The starting design is a 64-residue minibinder that lays two helices against its target, an MmcQ/YjbR family DNA-binding protein from Bacillus.

Target sequence: MNLVGKYSWLVDSIHSYKGAVCEWKAEWEADRFLIANKMFGMLGHNKEGEEIITLKCRPDQNEEYQNMYSHITPGYYMNKTHWISIQLEHSDAPKEFILSCLKDSYDLVYKALPKKVKIEIEKYPVNDE

Starting design: GLTPDELRERRHARMDKAWETFQAELKRTGLLEILSVDQKDELFQEYFSAIERPAQAADAAESQ

Modelled complex:
């Protein structure tokens, strides 16, 4: 089963985020979560083959989260102060915490977008029921 | 042909080398202290993708 199917509880949640898409990136062997072509998440494997979600995080929260959960580490091949990686298989981080990190990552990336881009995103409804 | 684990190992070895080369180049050119975090992350993603694309094609040919 691919990671999108295995972790549908995580991946499906982005459908409620305005403008968010999930896109396979063959060179990275990973699914990327994008808003306006800017990445806010990457679902893939680390070097050891462990399944991880890599998310943008505030630097002041980054160290705190790593101290709280052994399955949270500095972002894999991303800036180590602005990104975290969360191991998903048998994670000590609860699903609801991981989902809150995902939403925070989206919000951080969205907030940094140019105003013109935000206006374009707000013109289109989210895909949810 | 190559197993999924072997392909993953090869990709990550290339990624490690690309990361080291990229960091060294940023330091050498002085861009490490000029570029924003987001700029560096985006540049690395483009850099690694450009390296990996032909390498994956070569791996696929080896498997056939």
């Amino acid at each position: 089963m691919n990671l999108v199917g295995k972790y549908s509880w995580l991946v499906d949640s982005i459908h409620s985020y305005k403008g968010a898409v999930c896109e396979w990136k063959a060179e990275w062997e990973a699914d990327r979560f994008l808003i306006a072509n800017k990445m806010f998440g990457m679902l893939g494997h680390n070097k050891e083959g462990e399944e991880i979600i890599t998310l943008k995080c505030r630097p002041d929260q980054n160290e705190e989260y790593q101290n709280m959960y052994s399955h949270i580490t500095p972002g894999y091949y991303m800036n180590k102060t602005h990104w975290i990686s969360i191991q998903l298989e048998h994670s000590d981080a609860p699903k609801e915490f991981i989902l809150s990190c995902l939403k925070d990552s989206y919000d951080l990336v969205y907030k940094a977008l140019p105003k013109k881009v935000k206006i374009e995103i707000e013109k289109y409804p989210v895909n949810d029921e | 042909g190559l197993t999924p684990d072997e392909l993953r190992e090869r990709r990550h070895a290339r990624m490690d080398k690309a990361w080291e080369t990229f960091q060294a180049e940023l330091k050498r050119t002085g861009l490490l202290e000029i570029l924003s975090v987001d700029q560096k992350d985006e540049l690395f993603q483009e850099y690694f993708s450009a390296i990996e694309r032909p390498a994956q094609a070569a791996d696929a040919a080896e498997s056939q």

Helix 1 runs past the target loops carrying Lys47, Tyr76 and Tyr77. Helix 2 stretches from the target's Asn79 and Trp83 to its Ala26 and Glu27, and both helices rest on target Trp28. All structures and effects described here are model predictions, untested by experiment. Each round mutates the best design so far, called the parent.

## Round 1: D16W

In mutant D16W, predicted binding is greatly diminished. Asp16, in binder helix 1, forms a salt bridge with target Lys47 and a hydrogen bond to target Tyr77. Tryptophan replaces that small anion with a bulky neutral ring, and the binder can no longer be placed reliably. The mutation is discarded.

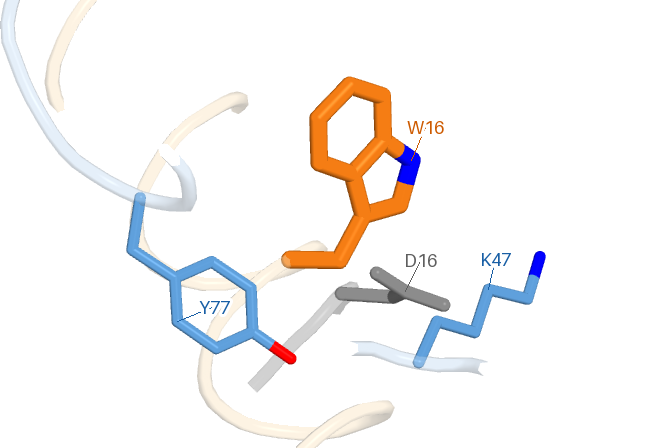
D16W beside target Lys47 and Tyr77, with the old side chain gray, the new one orange and target residues blue. Dashes in these pictures mark polar contacts in a single prediction; the text counts only contacts that most of the models share.

## Round 2: H12R

There is reason to expect that H12R makes binding much weaker. His12, in binder helix 1, lies against target Asn46, Lys47 and Tyr76, hydrogen-bonding to the tyrosine. Arginine may bring unwelcome positive charge near the lysine, but the mutant complex is too uncertain to show this. The parent stays.

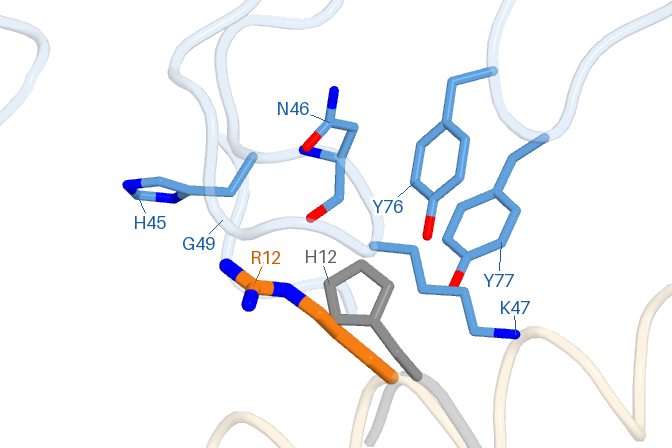
H12R among target His45, Asn46, Lys47, Gly49, Tyr76 and Tyr77.

## Round 3: M15F

With M15F, the binder is predicted to hold the target less firmly. Met15 of binder helix 1 nestles against target Trp28 and Tyr77. No dependable arrangement emerges for the mutant; perhaps a rigid ring fits these aromatics less well than a flexible chain. Methionine is retained.

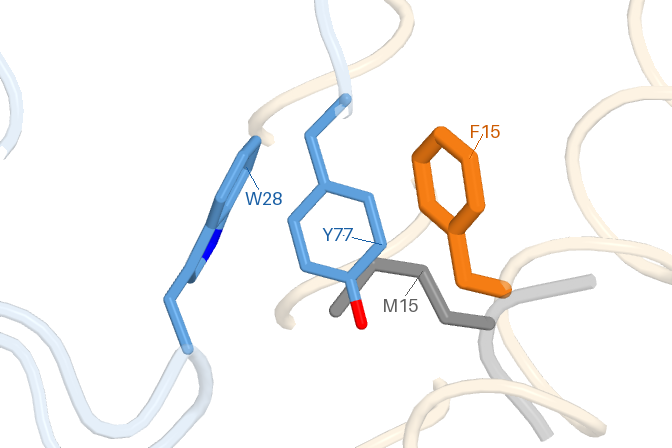
M15F next to target Trp28 and Tyr77.

## Round 4: H12F

The H12F variant, set against the parent, is a stronger predicted binder. Phenylalanine gives up the hydrogen bond to target Tyr76 but keeps histidine's packing partners and adds target Tyr77. Elsewhere, binder Gln45 loses touch with target Met39. Broader nonpolar packing appears to outweigh these losses, and the variant becomes the parent.

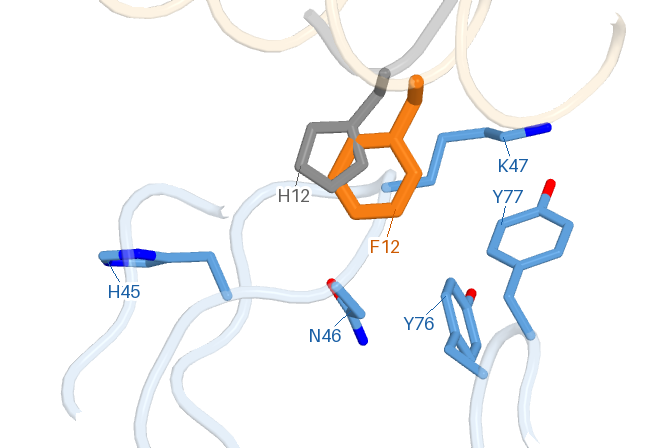
H12F among target His45, Asn46, Lys47, Tyr76 and Tyr77.

## Round 5: E52Q

In mutant E52Q, computed binding is enhanced. Glu52 of binder helix 2 sits against target Glu27, acid beside acid. Glutamine keeps the contact, presumably eases repulsion, and hydrogen-bonds to that residue's backbone. Meanwhile, binder Gln56 trades its bond to the same backbone for one to target Glu29, and binder Phe12 leaves target Tyr76. E52Q is carried forward with H12F.

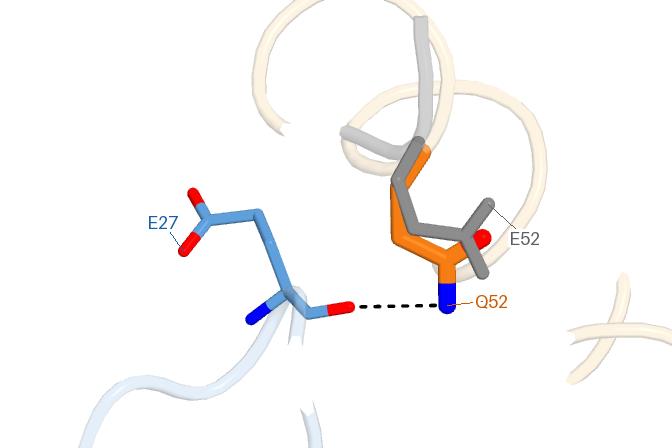
E52Q beside target Glu27.

## Round 6: Q52S

Q52S can be expected to make binding weaker. Serine still touches target Glu27 but lacks the backbone hydrogen bond, and binder Asp41 slips off target Met78. Since serine is also neutral, glutamine's reach seems to matter beyond the removal of charge. Glutamine stays.

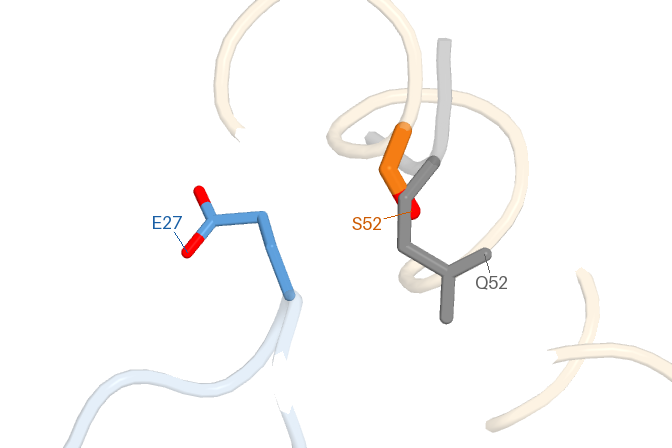
Q52S beside target Glu27.

## Round 7: D41Y

With D41Y, the modelled binder holds the target less firmly. Asp41, in binder helix 2, touches target Met78 and hydrogen-bonds to target Trp83 and the target's Asn79 backbone. Tyrosine lies against target Met39 and Met78 but makes neither bond, apparently a poor exchange. The parent is unchanged.

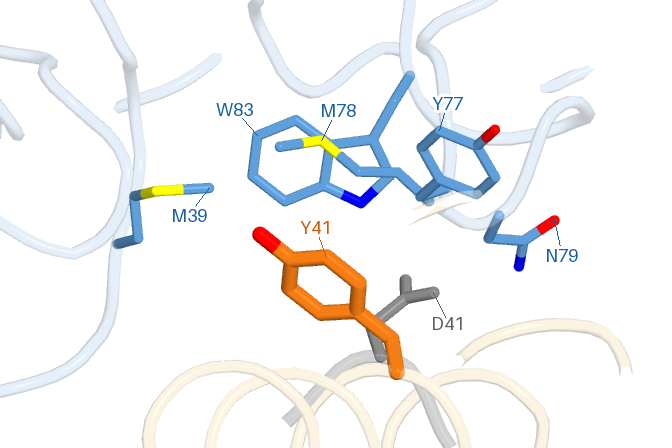
D41Y among target Met39, Tyr77, Met78, Asn79 and Trp83.

## Round 8: F12H/Q52E/R53K

The F12H/Q52E/R53K variant is predicted to be a much weaker binder than the parent. Two mutations undo the earlier gains, removing the ring's contact with target Tyr77 and the amide's bond to the target's Glu27 backbone. In helix 2, binder Arg53 forms a salt bridge with that glutamate, which lysine only grazes. Lysine's share of the loss cannot be separated out, and all three are dropped.

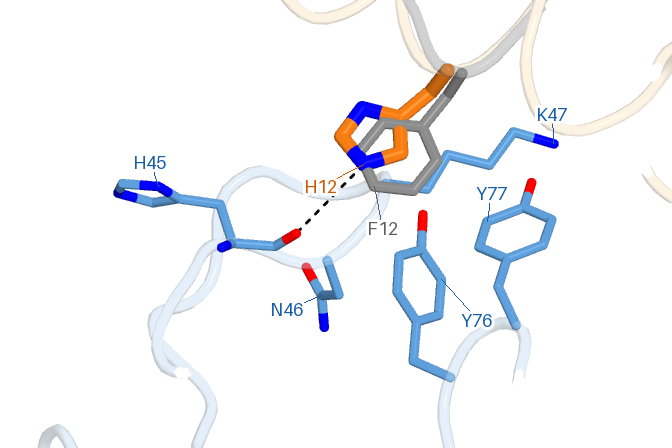
F12H among target His45, Asn46, Lys47, Tyr76 and Tyr77.

## Round 9: D16Q

In mutant D16Q, predicted binding is sharply diminished. Glutamine loses the links to target Lys47 and Tyr77 and finds no lasting partner. Binder Trp19, Asp41 and Phe44 also lose packing contacts. Polarity alone seems insufficient here, and aspartate remains.

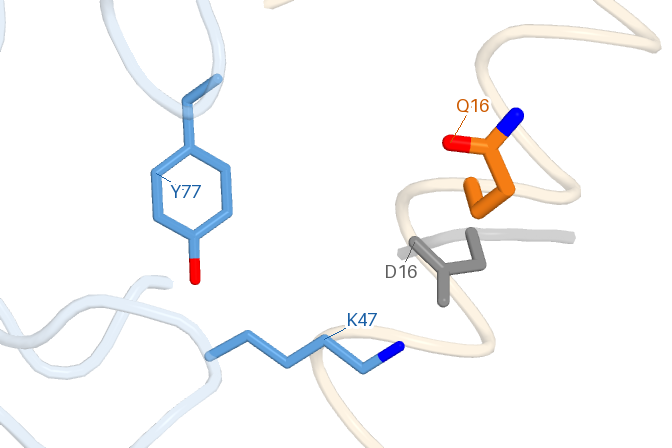
D16Q near target Lys47 and Tyr77.

## Round 10: S49L

There is reason to expect that S49L weakens binding. Ser49, in binder helix 2, touches target Glu27 and hydrogen-bonds to target Trp28. Leucine loses the bond and rests against target Lys25 and Glu27. Either the missing bond or greasy bulk among charged residues could be responsible. Serine is kept.

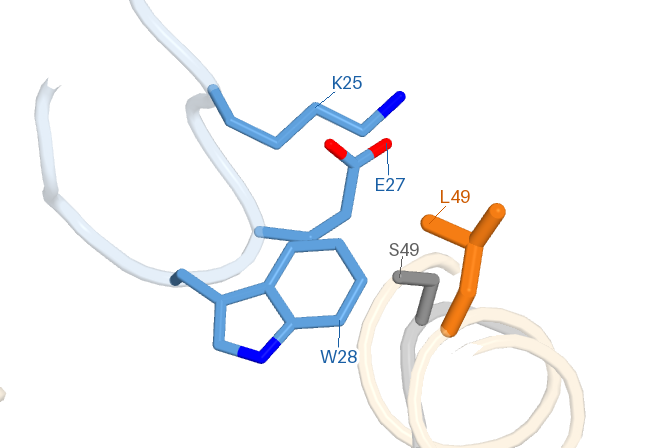
S49L beside target Lys25, Glu27 and Trp28.

## Round 11: D16A

With D16A, the binder is expected to hold the target far less firmly. Alanine cannot reproduce the bonds to target Lys47 and Tyr77, and the binder's placement becomes uncertain. Large, polar and small replacements all fare badly, which points to the lost carboxylate as the common cause. The parent stands.

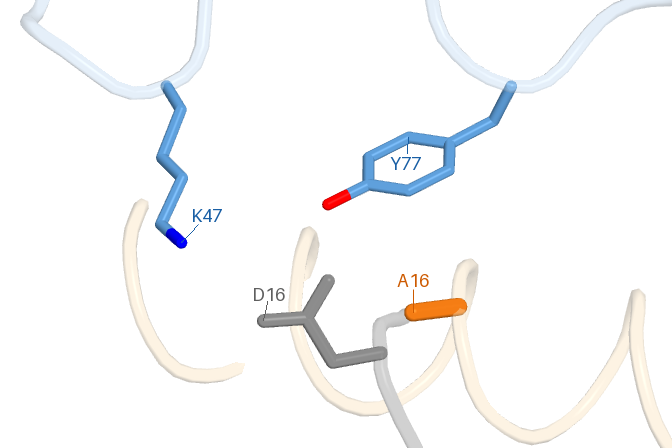
D16A near target Lys47 and Tyr77.

## Round 12: S49A

The S49A variant, set against the parent, is computed to be a roughly equivalent binder. Alanine keeps the contact with target Glu27 without bonding to target Trp28. That hydrogen bond therefore looks dispensable, and leucine's penalty more likely comes from size. With no clear gain, serine stays.

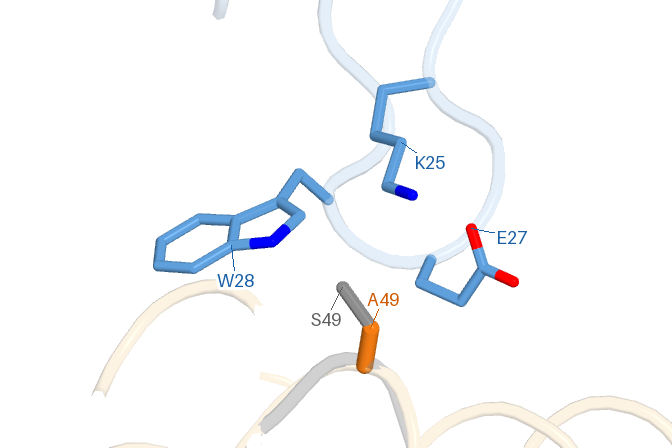
S49A beside target Lys25, Glu27 and Trp28.

## Round 13: D16A/F48M/Q52E

In mutant D16A/F48M/Q52E, modelled binding is greatly diminished. The mutations remove the aspartate paired with target Lys47, a helix 2 ring lying on target Trp28, and the amide bonded to target Glu27. No trustworthy complex results, and the variant is discarded. D16A alone causes a large loss, so little can be inferred about F48M.

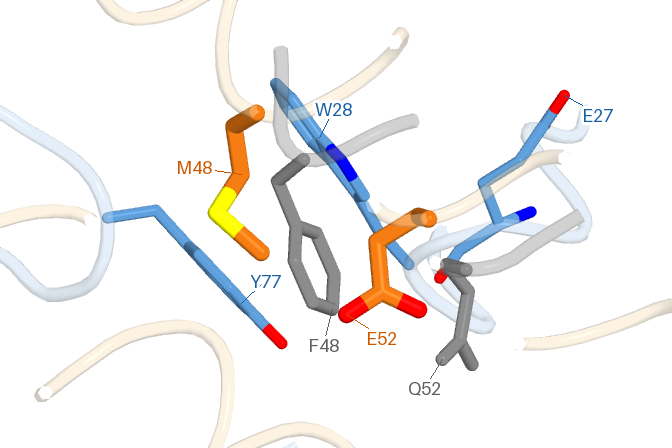
Q52E and F48M with target Glu27, Trp28 and Tyr77.

## Round 14: F12N

F12N is expected to make binding weaker. Asparagine touches target Lys47 and hydrogen-bonds to its backbone, but gives up target Asn46 and Tyr77. Nearby, binder Arg11 leaves target Trp28 and gains a salt bridge with target Glu29. New polar contacts apparently cannot replace the ring's packing, and phenylalanine is retained.

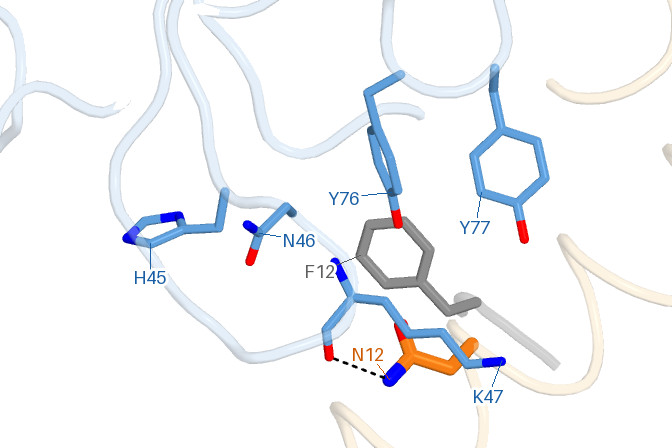
F12N among target His45, Asn46, Lys47, Tyr76 and Tyr77.

## Round 15: D41E/Q45M/D59E

With D41E/Q45M/D59E, the binder is predicted to hold the target more firmly. All three lie in helix 2. Binder Glu41 keeps the hydrogen bond to target Trp83 and now leans on it, releasing target Met78 and Asn79. Binder Met45 forfeits glutamine's bond to target Arg32, but stays against target Trp28, adds a backbone hydrogen bond to it and reaches target Met39. Neither residue at binder position 59 makes a lasting target contact.

Methionine plausibly suits its nonpolar neighbours, although no single mutation can take the credit. The triple mutant becomes the parent.

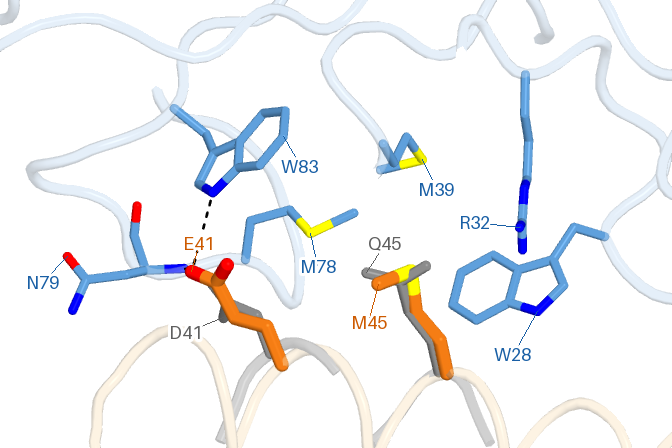
Q45M and D41E among target Trp28, Arg32, Met39, Met78, Asn79 and Trp83.

## Round 16: R11N

The R11N variant, set against the parent, is a far weaker predicted binder. Arg11 of binder helix 1 lies against target Glu29, whereas asparagine hydrogen-bonds to it. These contacts do not explain so large a loss, though removing a positive charge near an acid may contribute. Arginine is kept.

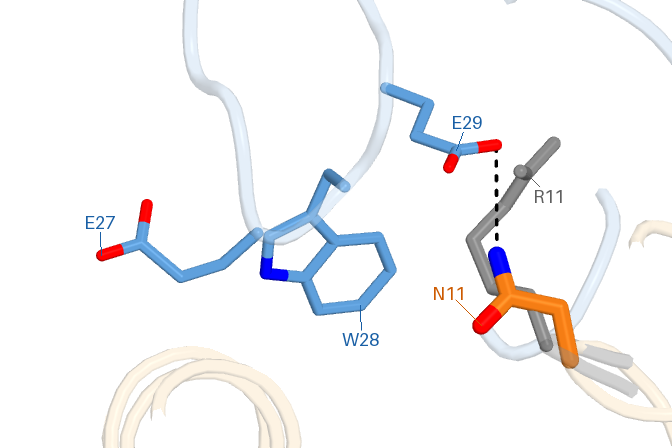
R11N near target Glu27, Trp28 and Glu29.

## The resulting design

The best design carries H12F/D41E/Q45M/E52Q/D59E. It is predicted to bind far better than the starting design, through a confidently modelled interface.

Final sequence: GLTPDELRERRFARMDKAWETFQAELKRTGLLEILSVDQKEELFMEYFSAIQRPAQAAEAAESQ

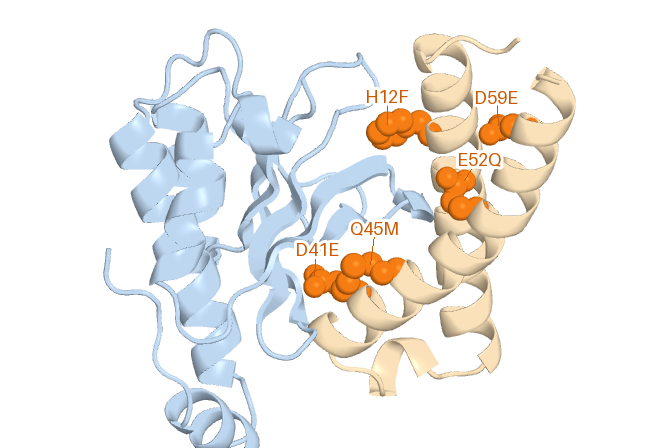
The whole final complex, with the target pale blue, the binder pale orange and side chains that differ from the start as orange spheres.

On binder helix 1, the predictions favor aspartate at 16 to engage target Lys47 and Tyr77, and a nonpolar aromatic ring at 12 to cover the same loops. They also prefer flexible methionine to phenylalanine at 15, and arginine to asparagine at 11.

On binder helix 2, they favor glutamine at 52, reaching the backbone of target Glu27, and a small residue at 49. Glutamate at 41, bonded to target Trp83, and methionine at 45, against target Trp28 and Met39, are supported only as a set with D59E. Binder Phe44 and Phe48 also cover target Trp28, while binder Asp38, Glu42 and Arg53 supply salt bridges, though none of these five is varied alone.

The predictions argue against removing the binder's carboxylate at 16, placing arginine or asparagine at 12, tyrosine at 41 or bulk at 49, and using an acidic or short side chain at 52.